# Designing a miniprotein binder for a YlxR family protein

The target was a small YlxR family protein from Bacillota. The site comprised its extended N-terminal segment and neighbouring residues, a surface where lysines and arginines lie among prolines and other nonpolar side chains.

Target sequence: MKTPIIKKVPMRKCVITGNQFPKKDLLRVVREPDGKVTIDDTGKVRGHGVYLCKDSDVIKAAKKKHILDRFLEIQVPDEIYDELLKKVSQGE

Starting binder, 77 residues: GEIILLPIKIIIRVGDKEIVKLRILEIPIEDDDDYDDEIFELVKEILLKVALEREEDLEAYVYYNGDLIYKFTVEYN

In silico complex, binder last:
């Protein structure tokens, strides 16, 4: 009996650019149920998550206009954007 | 997260030909965007049946509100 092989690639949209990428290629920022905003390296943190491109210019633009506040419906501290920028530069 | 009902569209292709289009309006999924297991199990049964009937490799694309959330490839052996 032949058994077909199925491969699954989760896709998500970068909230800043609107472009879609494999989930593993994006940064995830989560508002947890208690209102804490964290960067989720694991994909397992429960909460309202949004995804961003691993691109310094995209993150700098988001920081300048505080774009994540709208998508997460909470004030996102500048420290979150700075940490995202650090992760992109360290991952290069 | 809360349970929400998702409008899901599934497109199955052989090469560049679309062979199946399905809309599923009520999948109960948590609203914290953890869709993986529920959508995978639903789509897996469809893909296996189609691949075995056609004896061909397939691609499937799963959309939520127009956004691609999963891409599947099926290798028929």
């Amino acid at each position: 009996m032949k058994t077909p092989i199925i491969k699954k690639v989760p896709m998500r949209k970068c909230v800043i650019t609107g472009n879609q990428f494999p989930k593993k290629d994006l940064l995830r920022v989560v508002r947890e149920p208690d209102g804490k905003v964290t960067i989720d390296d694991t994909g397992k943190v429960r909460g309202h998550g949004v995804y961003l491109c691993k691109d310094s210019d995209v993150i700098k633009a988001a920081k300048k206009k505080h774009i994540l506040d709208r998508f997460l419906e909470i004030q996102v501290p500048d420290e979150i954007y700075d940490e995202l920028l650090k992760k992109v530069s360290q991952g290069e | 997260g809360e349970i929400i009902l998702l409008p899901i569209k599934i497109i199955i292709r052989v090469g560049d030909k679309e062979i199946v289009k399905l809309r599923i309006l009520e999948i109960p999924i948590e609203d914290d965007d953890d869709y993986d297991d529920e959508i995978f199990e639903l789509v897996k049964e469809i893909l296996l049946k189609v691949a075995l009937e056609r004896e061909e490799d397939l691609e499937a694309y799963v959309y939520y509100n127009g956004d691609l959330i999963y891409k599947f490839t099926v290798e028929y052996n």

All structures and outcomes described here are model predictions, not experimental results.

In the starting complex, the binder's fourth strand paired with target Ile5 to Met11 through backbone hydrogen bonds. Its first helix lay against target Pro4, Ile6 and Lys8, and an acidic loop reached target Arg28 and Arg46. Each variant was made from the best design so far, called the parent, and compared with it. All substitutions were in the binder.

## 1. Y35K/L52I

The model estimated that Y35K/L52I left binding about the same. Binder position 35, in the acidic loop, made no steady contact as either tyrosine or lysine. In the helix, Ile52 rested against target Pro4 as leucine had, a like-for-like nonpolar exchange. The starting design remained the parent.

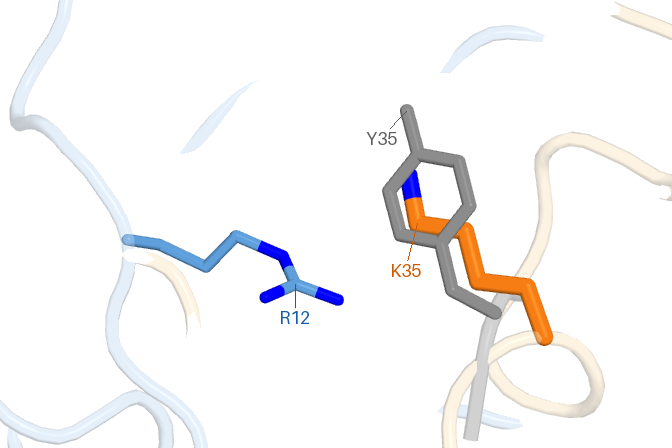
Y35K near target Arg12, with the old side chain in gray, the new one in orange and target residues in blue. Each close-up shows one of several predicted models, with close polar atoms joined by dashes; the text counts only contacts that most of the models share.

## 2. F40P/D67N/K71G

According to the structural model, F40P/D67N/K71G decreased binding. The complex could not be placed reliably, so only the parent's contacts offered clues. Binder Phe40 had packed against target Lys8, Asp67 had formed a salt bridge with target Lys13, and Lys71 had paired with the backbone of target Val9. Proline disrupts helices, asparagine lacks a charge and glycine destabilizes strands, so any of them might have contributed. The variant was discarded.

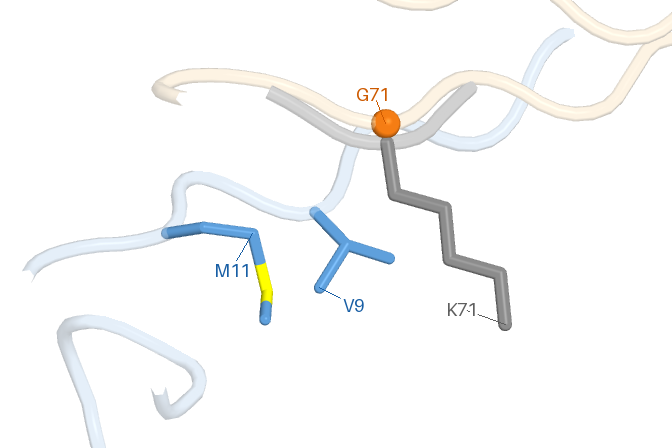
K71G with target Val9 and Met11.

## 3. E2K/K44D/N77Q

E2K/K44D/N77Q gave a stronger predicted binder. Binder position 2 had no steady contact before or after. Asp44 touched target Ile6 as lysine had, but its negative charge plausibly suited the basic surroundings better. Terminal Gln77 traded asparagine's hydrogen bonds to target Lys2 and Thr3 for packing against target Lys2 and Ile5. Elsewhere, binder Asp32 gained a salt bridge to target Arg46, while binder Tyr70 left target Lys8. No substitution could be credited alone, and all three entered the new parent.

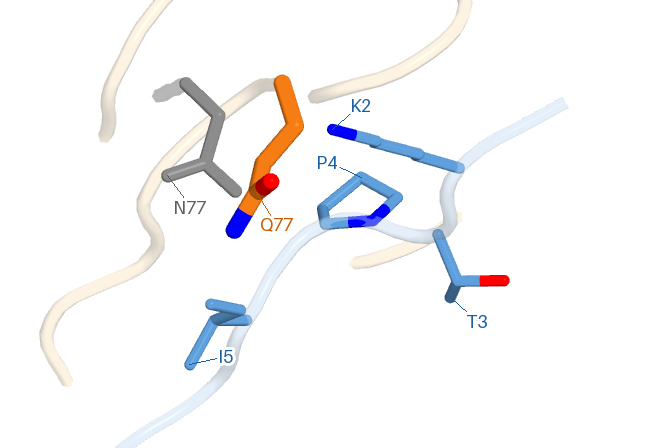
N77Q with target Lys2, Thr3, Pro4 and Ile5.

## 4. E30K/D44E/L68Y

For E30K/D44E/L68Y, predicted affinity was lower than the parent's. No dependable pose emerged. Binder Glu30 had formed a salt bridge with target Arg46, which a lysine would be expected to repel. Binder Asp44 had touched target Ile6, and Leu68 had packed against target Met11 with a backbone hydrogen bond to target Gln20. Charge reversal was a plausible cause, although the larger side chains at 44 and 68 could not be excluded. The parent was kept.

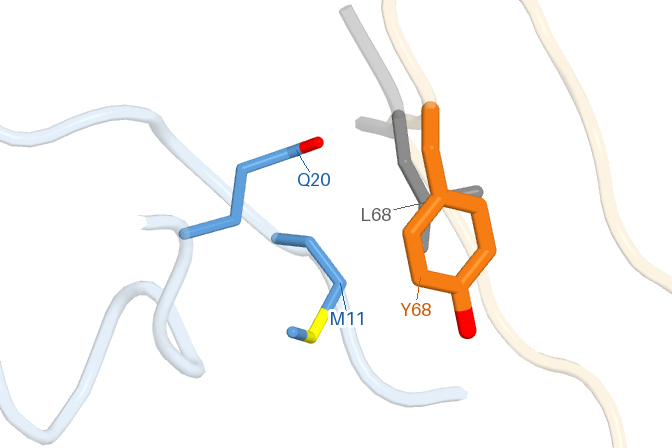
L68Y with target Met11 and Gln20.

## 5. E30D/F72Y

Following E30D/F72Y, the binder was expected to bind less tightly. Binder Asp30 kept glutamate's charge but lost the salt bridge to target Arg46, perhaps because it was too short. Binder Asp32 also lost that arginine, and Ile69 lost its backbone hydrogen bond to target Arg12. In the pairing strand, Tyr72 touched target Ile6 as well as Lys8, but that extra contact did not rescue the variant, which was dropped.

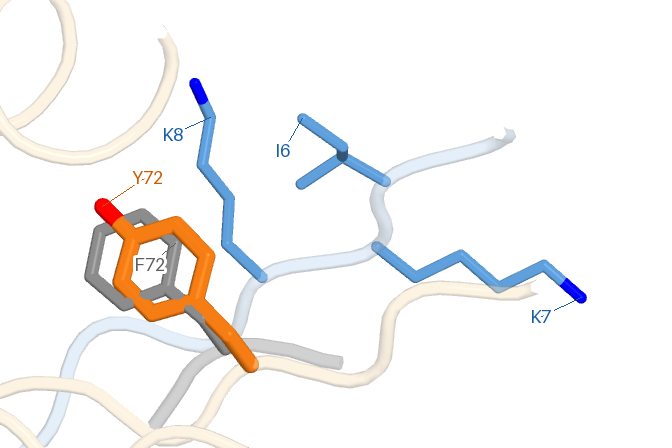
F72Y with target Ile6, Lys7 and Lys8.

## 6. L52Y/Y70M

The computed effect of L52Y/Y70M on binding was strongly positive. Both binder positions kept their partners: Tyr52 in the helix lay against target Pro4, and Met70 in the strand against target Pro10. Aromatic rings stack well on proline, and flexible methionine can mould itself around one, so either might have improved the fit.

The surroundings changed too. Binder Asp34 gained a salt bridge to target Lys23, Asp36 settled against target Pro10 and Tyr76 against target Pro4, although Ile69 lost its hydrogen bond to target Arg12. The pair was carried forward.

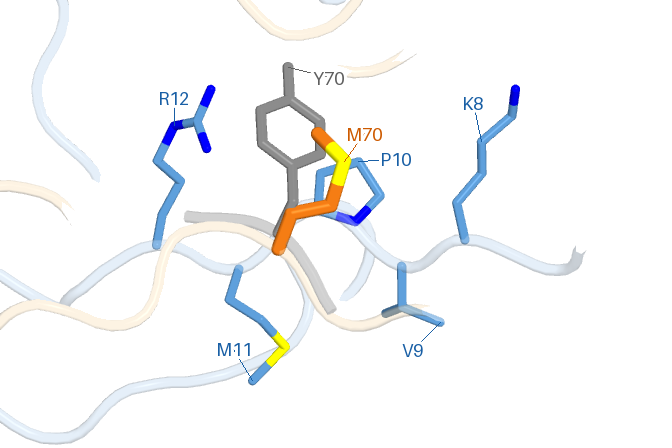
Y70M with target Lys8, Val9, Pro10, Met11 and Arg12.

## 7. Y35E/F72N

The model estimated that Y35E/F72N diminished binding. Binder position 35 only grazed target Arg12, whether tyrosine or glutamate. Binder Phe72, however, had packed against target Ile6 and Lys8, whereas the small, polar Asn72 merely brushed Lys7 and Lys8. Binder Ala51 also lost target Pro4. Removing the nonpolar ring seemed the likelier cause, and the parent stood.

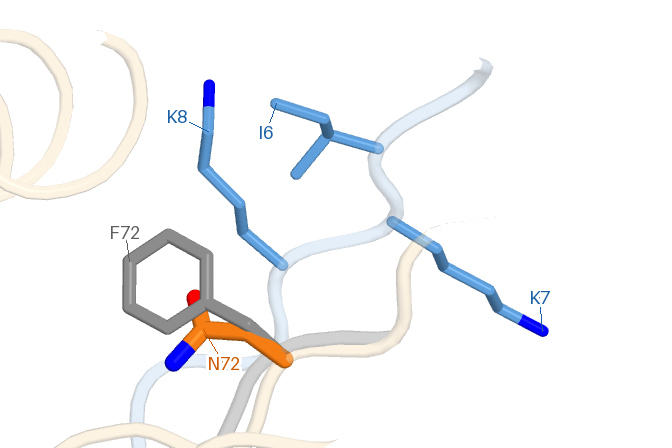
F72N with target Ile6, Lys7 and Lys8.

## 8. D36N/V74I

In the structural model, D36N/V74I greatly decreased binding. Binder Asp36, early in the helix, had packed against target Pro10 and formed salt bridges with target Arg12 and Lys23. Asparagine, similar in size but neutral, kept none of these contacts, suggesting that the charge mattered. Binder Ile74 still touched target Ile6, but its added bulk may have disturbed its neighbours: binder Phe72 lost target Ile6, and Phe40 lost target Lys8. Neither substitution was kept.

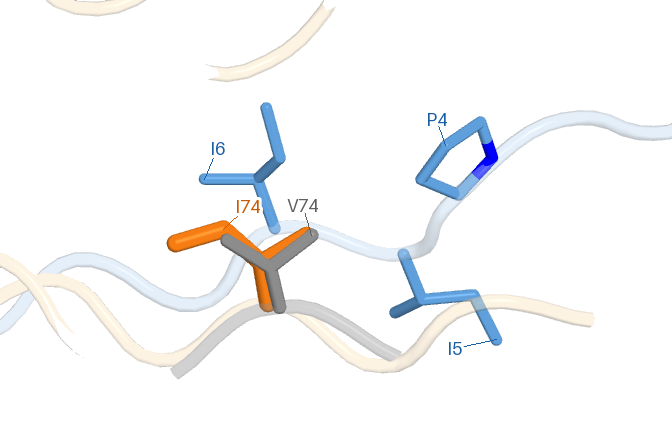
V74I with target Pro4, Ile5 and Ile6.

## 9. D36Y/A51V/A60G

D36Y/A51V/A60G left a weaker predicted binder. Binder Tyr36 lay against target Arg12 but could not replace aspartate's salt bridges. Nearby, binder Asp33 and Asp34 lost theirs to target Arg28 and Lys23. Val51 made only glancing contact with target Pro4 and Ile6, where alanine had packed on Pro4. Position 60, in the binder's third strand, had no steady target contact, though glycine might have loosened the fold. The parent was retained.

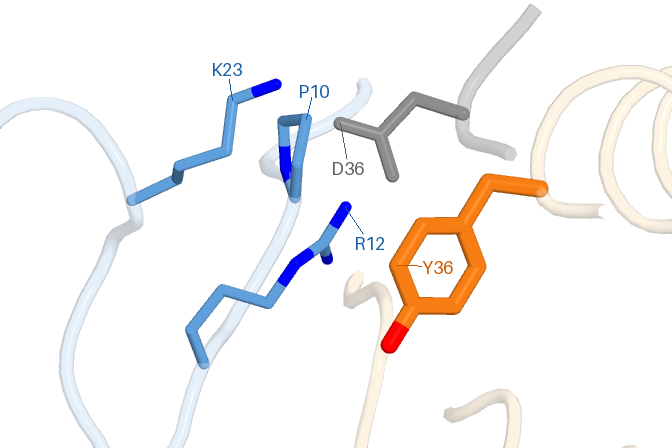
D36Y with target Pro10, Arg12 and Lys23.

## 10. D37E/D44K/Q77N

For D37E/D44K/Q77N, predicted affinity was similar to the parent's. Binder Asp44 had by now formed a salt bridge with target Lys8. Restoring lysine removed it while preserving contact with target Ile6, but Glu37 picked up Lys8 instead, suggesting that the helix could supply the charge from either position. Binder Asn77 gave up packing against target Ile5, while Leu47 gained target Ile6. The parent did not change.

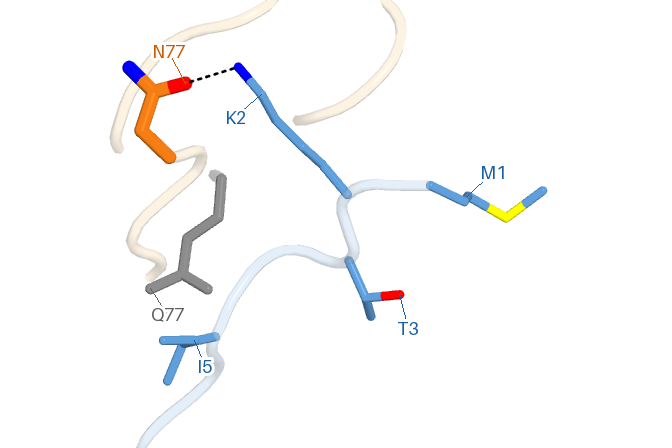
Q77N with target Met1, Lys2, Thr3 and Ile5.

## 11. I29D/D33E

Following I29D/D33E, the binder was expected to bind more tightly. Both positions lay in the binder's acidic loop. Ile29 had made no steady contact, whereas Asp29 formed a salt bridge with target Arg46. Glu33 preserved aspartate's salt bridge to target Arg28 and hydrogen bond to target Gly49, and the longer side chain also packed against and hydrogen-bonded to target His48.

Binder Asp31 gained contact with target Pro33 and Ile69 regained target Arg12, while Ala51 eased away from target Pro4. Added charge and reach both plausibly helped, and the variant became the parent.

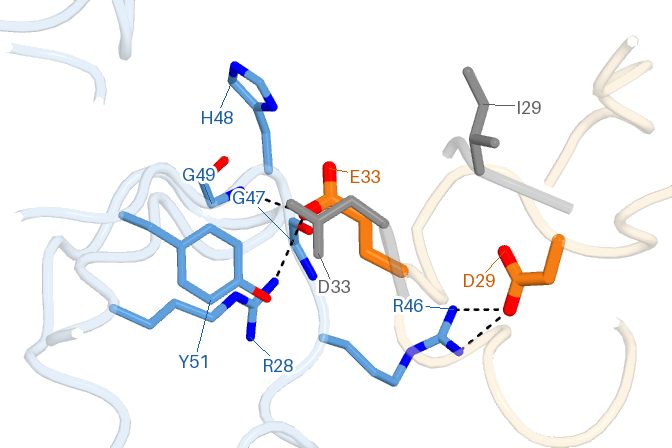
I29D and D33E with target Arg28, Arg46, Gly47, His48, Gly49 and Tyr51.

## 12. D16G/A51V

The computed effect of D16G/A51V on binding was strongly negative. Binder loop position 16 had no steady target contact in either form, and Val51 packed against target Pro4, which alanine had only skimmed. Farther away, binder Asp29 lost target Arg46, and Asp31 lost target Pro33 and its backbone hydrogen bond to target Gly47. Contacts at the substituted positions did not explain so large a decline. The variant was set aside.

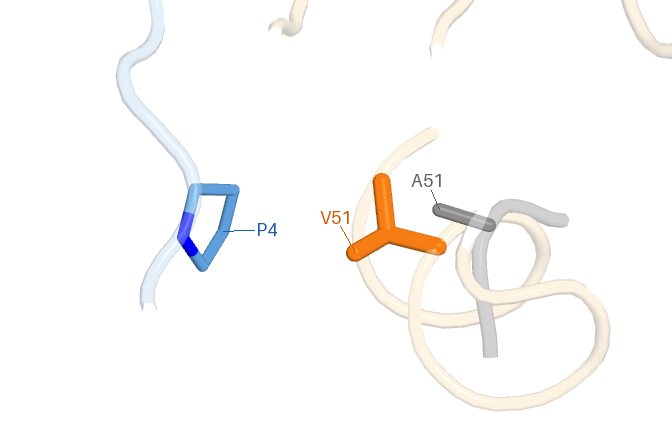
A51V with target Pro4.

## 13. I69F/V74L

The model estimated that I69F/V74L reduced binding. Binder Phe69 retained the backbone hydrogen bonds to target Met11 and Arg12 and added packing against Arg12. Leu74 touched target Pro4 as well as Ile6. These extra contacts did not account for the loss. As in variant 8, position 74 had been enlarged, hinting at limited room, but neither variant isolated that change. The parent stayed.

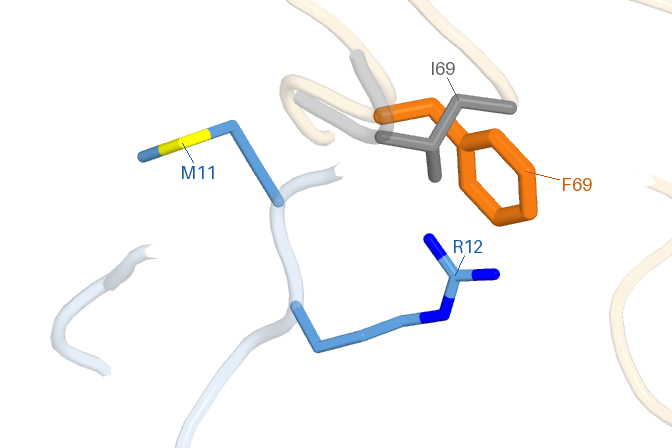
I69F with target Met11 and Arg12.

## 14. D36Y/F72Y

According to the structural model, D36Y/F72Y sharply decreased binding. Binder Tyr72 kept phenylalanine's contacts with target Ile6 and Lys8, but Tyr36 replaced aspartate's salt bridges and Pro10 contact with packing against target Arg12 alone. The binder's loop rearranged: Glu33 took up target Arg12 and Lys23, while Asp29 and Asp31 lost their previous contacts. Removing Asp36 probably upset this charged network, though the hydroxyl at 72 may also have cost something. The variant was rejected.

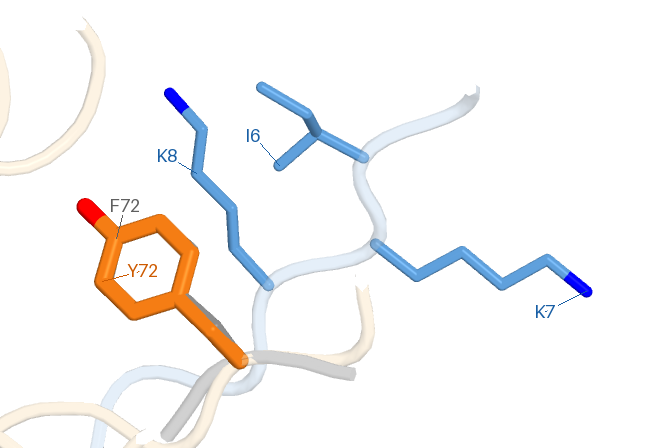
F72Y with target Ile6, Lys7 and Lys8.

## 15. E33D/D36Y

E33D/D36Y gave a much weaker predicted binder. Binder Tyr36 made no steady contact. Asp33 paired with target Arg12 and Lys23, the former partners of Asp36, and abandoned target Arg28, His48 and Gly49. Binder Asp29 and Asp31 again lost their contacts. One carboxylate apparently could not serve both basic patches, and new packing by binder Ala51 and Met70 did not compensate. The parent was kept.

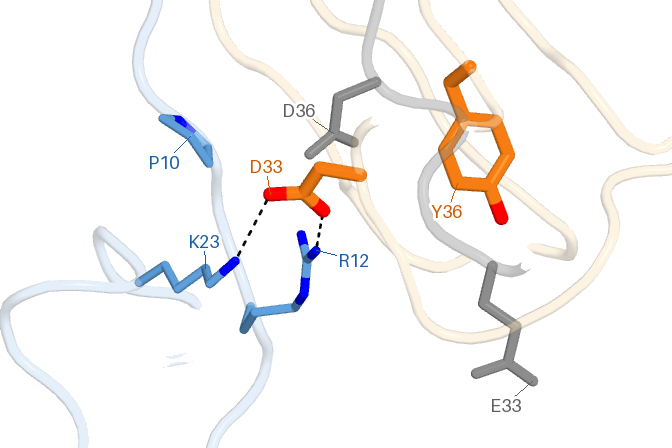
E33D and D36Y with target Pro10, Arg12 and Lys23, the old binder laid onto the new pose.

## 16. L48F/D67S

For L48F/D67S, predicted affinity was lower. Binder Leu48 had spanned target Pro4 and Ile6, but the rigid Phe48 reached only Pro4. Its helix neighbours Asp44 and Tyr52 lost target Ile6 and Pro4, respectively, suggesting a poorer seat for the helix. Binder Ser67, short and neutral, gave up the salt bridge to target Lys13. Either change could have contributed, and neither was retained.

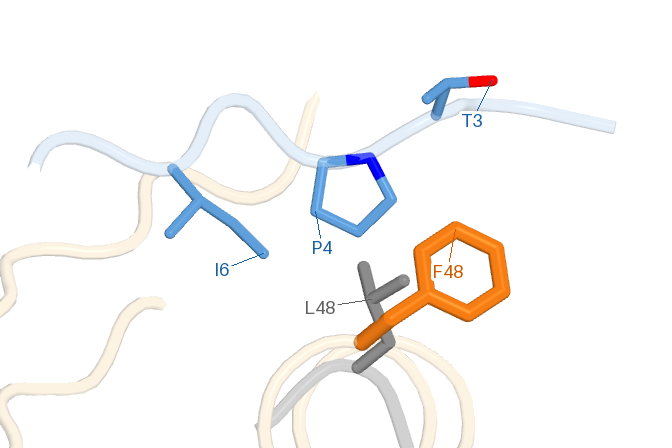
L48F with target Thr3, Pro4 and Ile6.

## 17. T73L/E75I

Following T73L/E75I, the binder was expected to bind about as tightly as the parent. Both positions paired through the backbone, with target Lys7 and Ile5, and those bonds survived the change of side chains. Binder Asp29 and Asp31 lost their earlier contacts, but Glu30 found target Arg12 and Asp31 found target Arg28. The loop thus seemed able to exchange some partners at little cost. The parent remained in place.

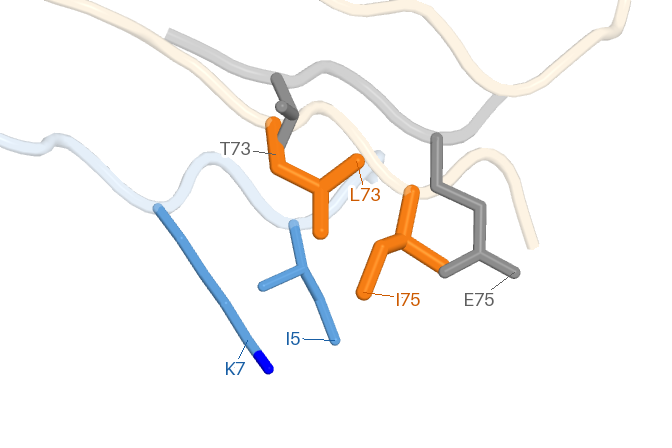
T73L and E75I with target Ile5 and Lys7.

## 18. D32E/E75K

The computed effect of D32E/E75K on binding was negative. Binder Glu32 lost aspartate's faint contact with target Arg46, and Lys75 retained the backbone bond to target Ile5. Binder Asp31 lost target Pro33 and Gly47, and Gln77 lost target Lys2. Since a neutral residue at 75 had been tolerated, positive charge beside the lysine-rich target strand may have been unfavorable, although D32E could also have disturbed the loop. The variant was not kept.

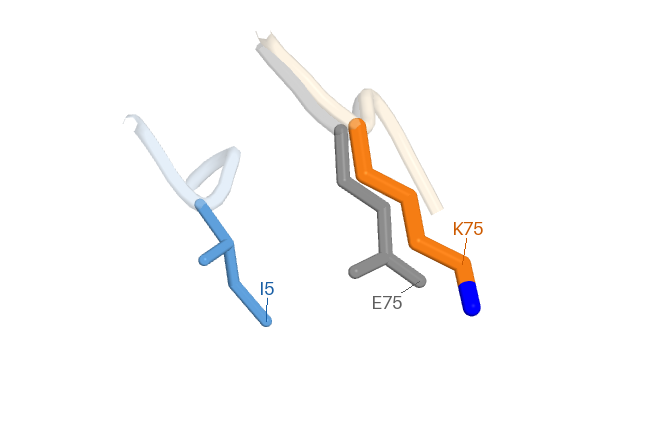
E75K with target Ile5.

## The final design

The best design was variant 11, which carried E2K/I29D/D33E/K44D/L52Y/Y70M/N77Q. It was predicted to bind far better than the starting design, and its interface was modelled with confidence.

Final sequence: GKIILLPIKIIIRVGDKEIVKLRILEIPDEDDEDYDDEIFELVDEILLKVAYEREEDLEAYVYYNGDLIMKFTVEYQ

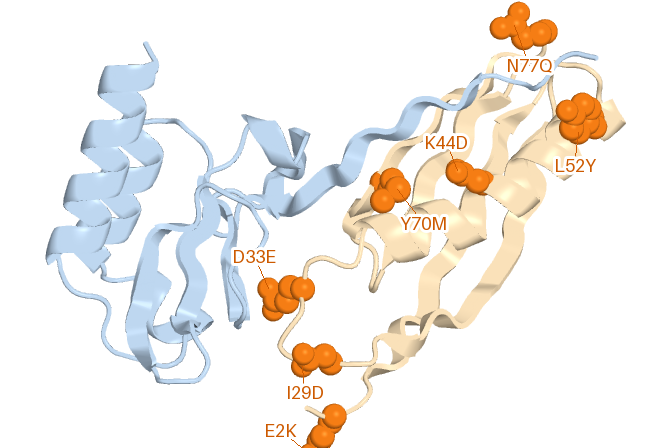
The final complex, with the target in pale blue, the binder in pale orange and side chains that differ from the start as orange spheres.

## What the target wants from a binder

The predictions favored a strand paired with the target's N-terminal segment, through the backbone of binder positions 69, 71, 73 and 75. Side chains at 73 and 75 could vary, although the variant with lysine at 75 fared worse.

Beside that strand, they favored closely fitted, largely nonpolar side chains: binder Leu48 and Tyr52 on target Pro4, Leu48, Phe72 and Val74 on target Ile6, and Phe40 and Met70 on target Pro10.

Around this core, they favored carboxylates facing the target's basic residues. Binder Asp36 bridged target Arg12 and Lys23, and every variant replacing it was predicted to bind more weakly. Binder Glu33 reached target Arg28 and His48, Asp29 met target Arg46, Asp34 met target Lys23 and Lys44, and Asp67 met target Lys13. An acid at binder position 44 or 37 could serve target Lys8.

Because substitutions always came in groups, the cautions rest on patterns. The predictions argued against removing the charge at binder position 36 or 67, replacing Glu30 or Phe72, enlarging Leu48, Ala51 or Val74, and putting proline in the helix or glycine in the strands.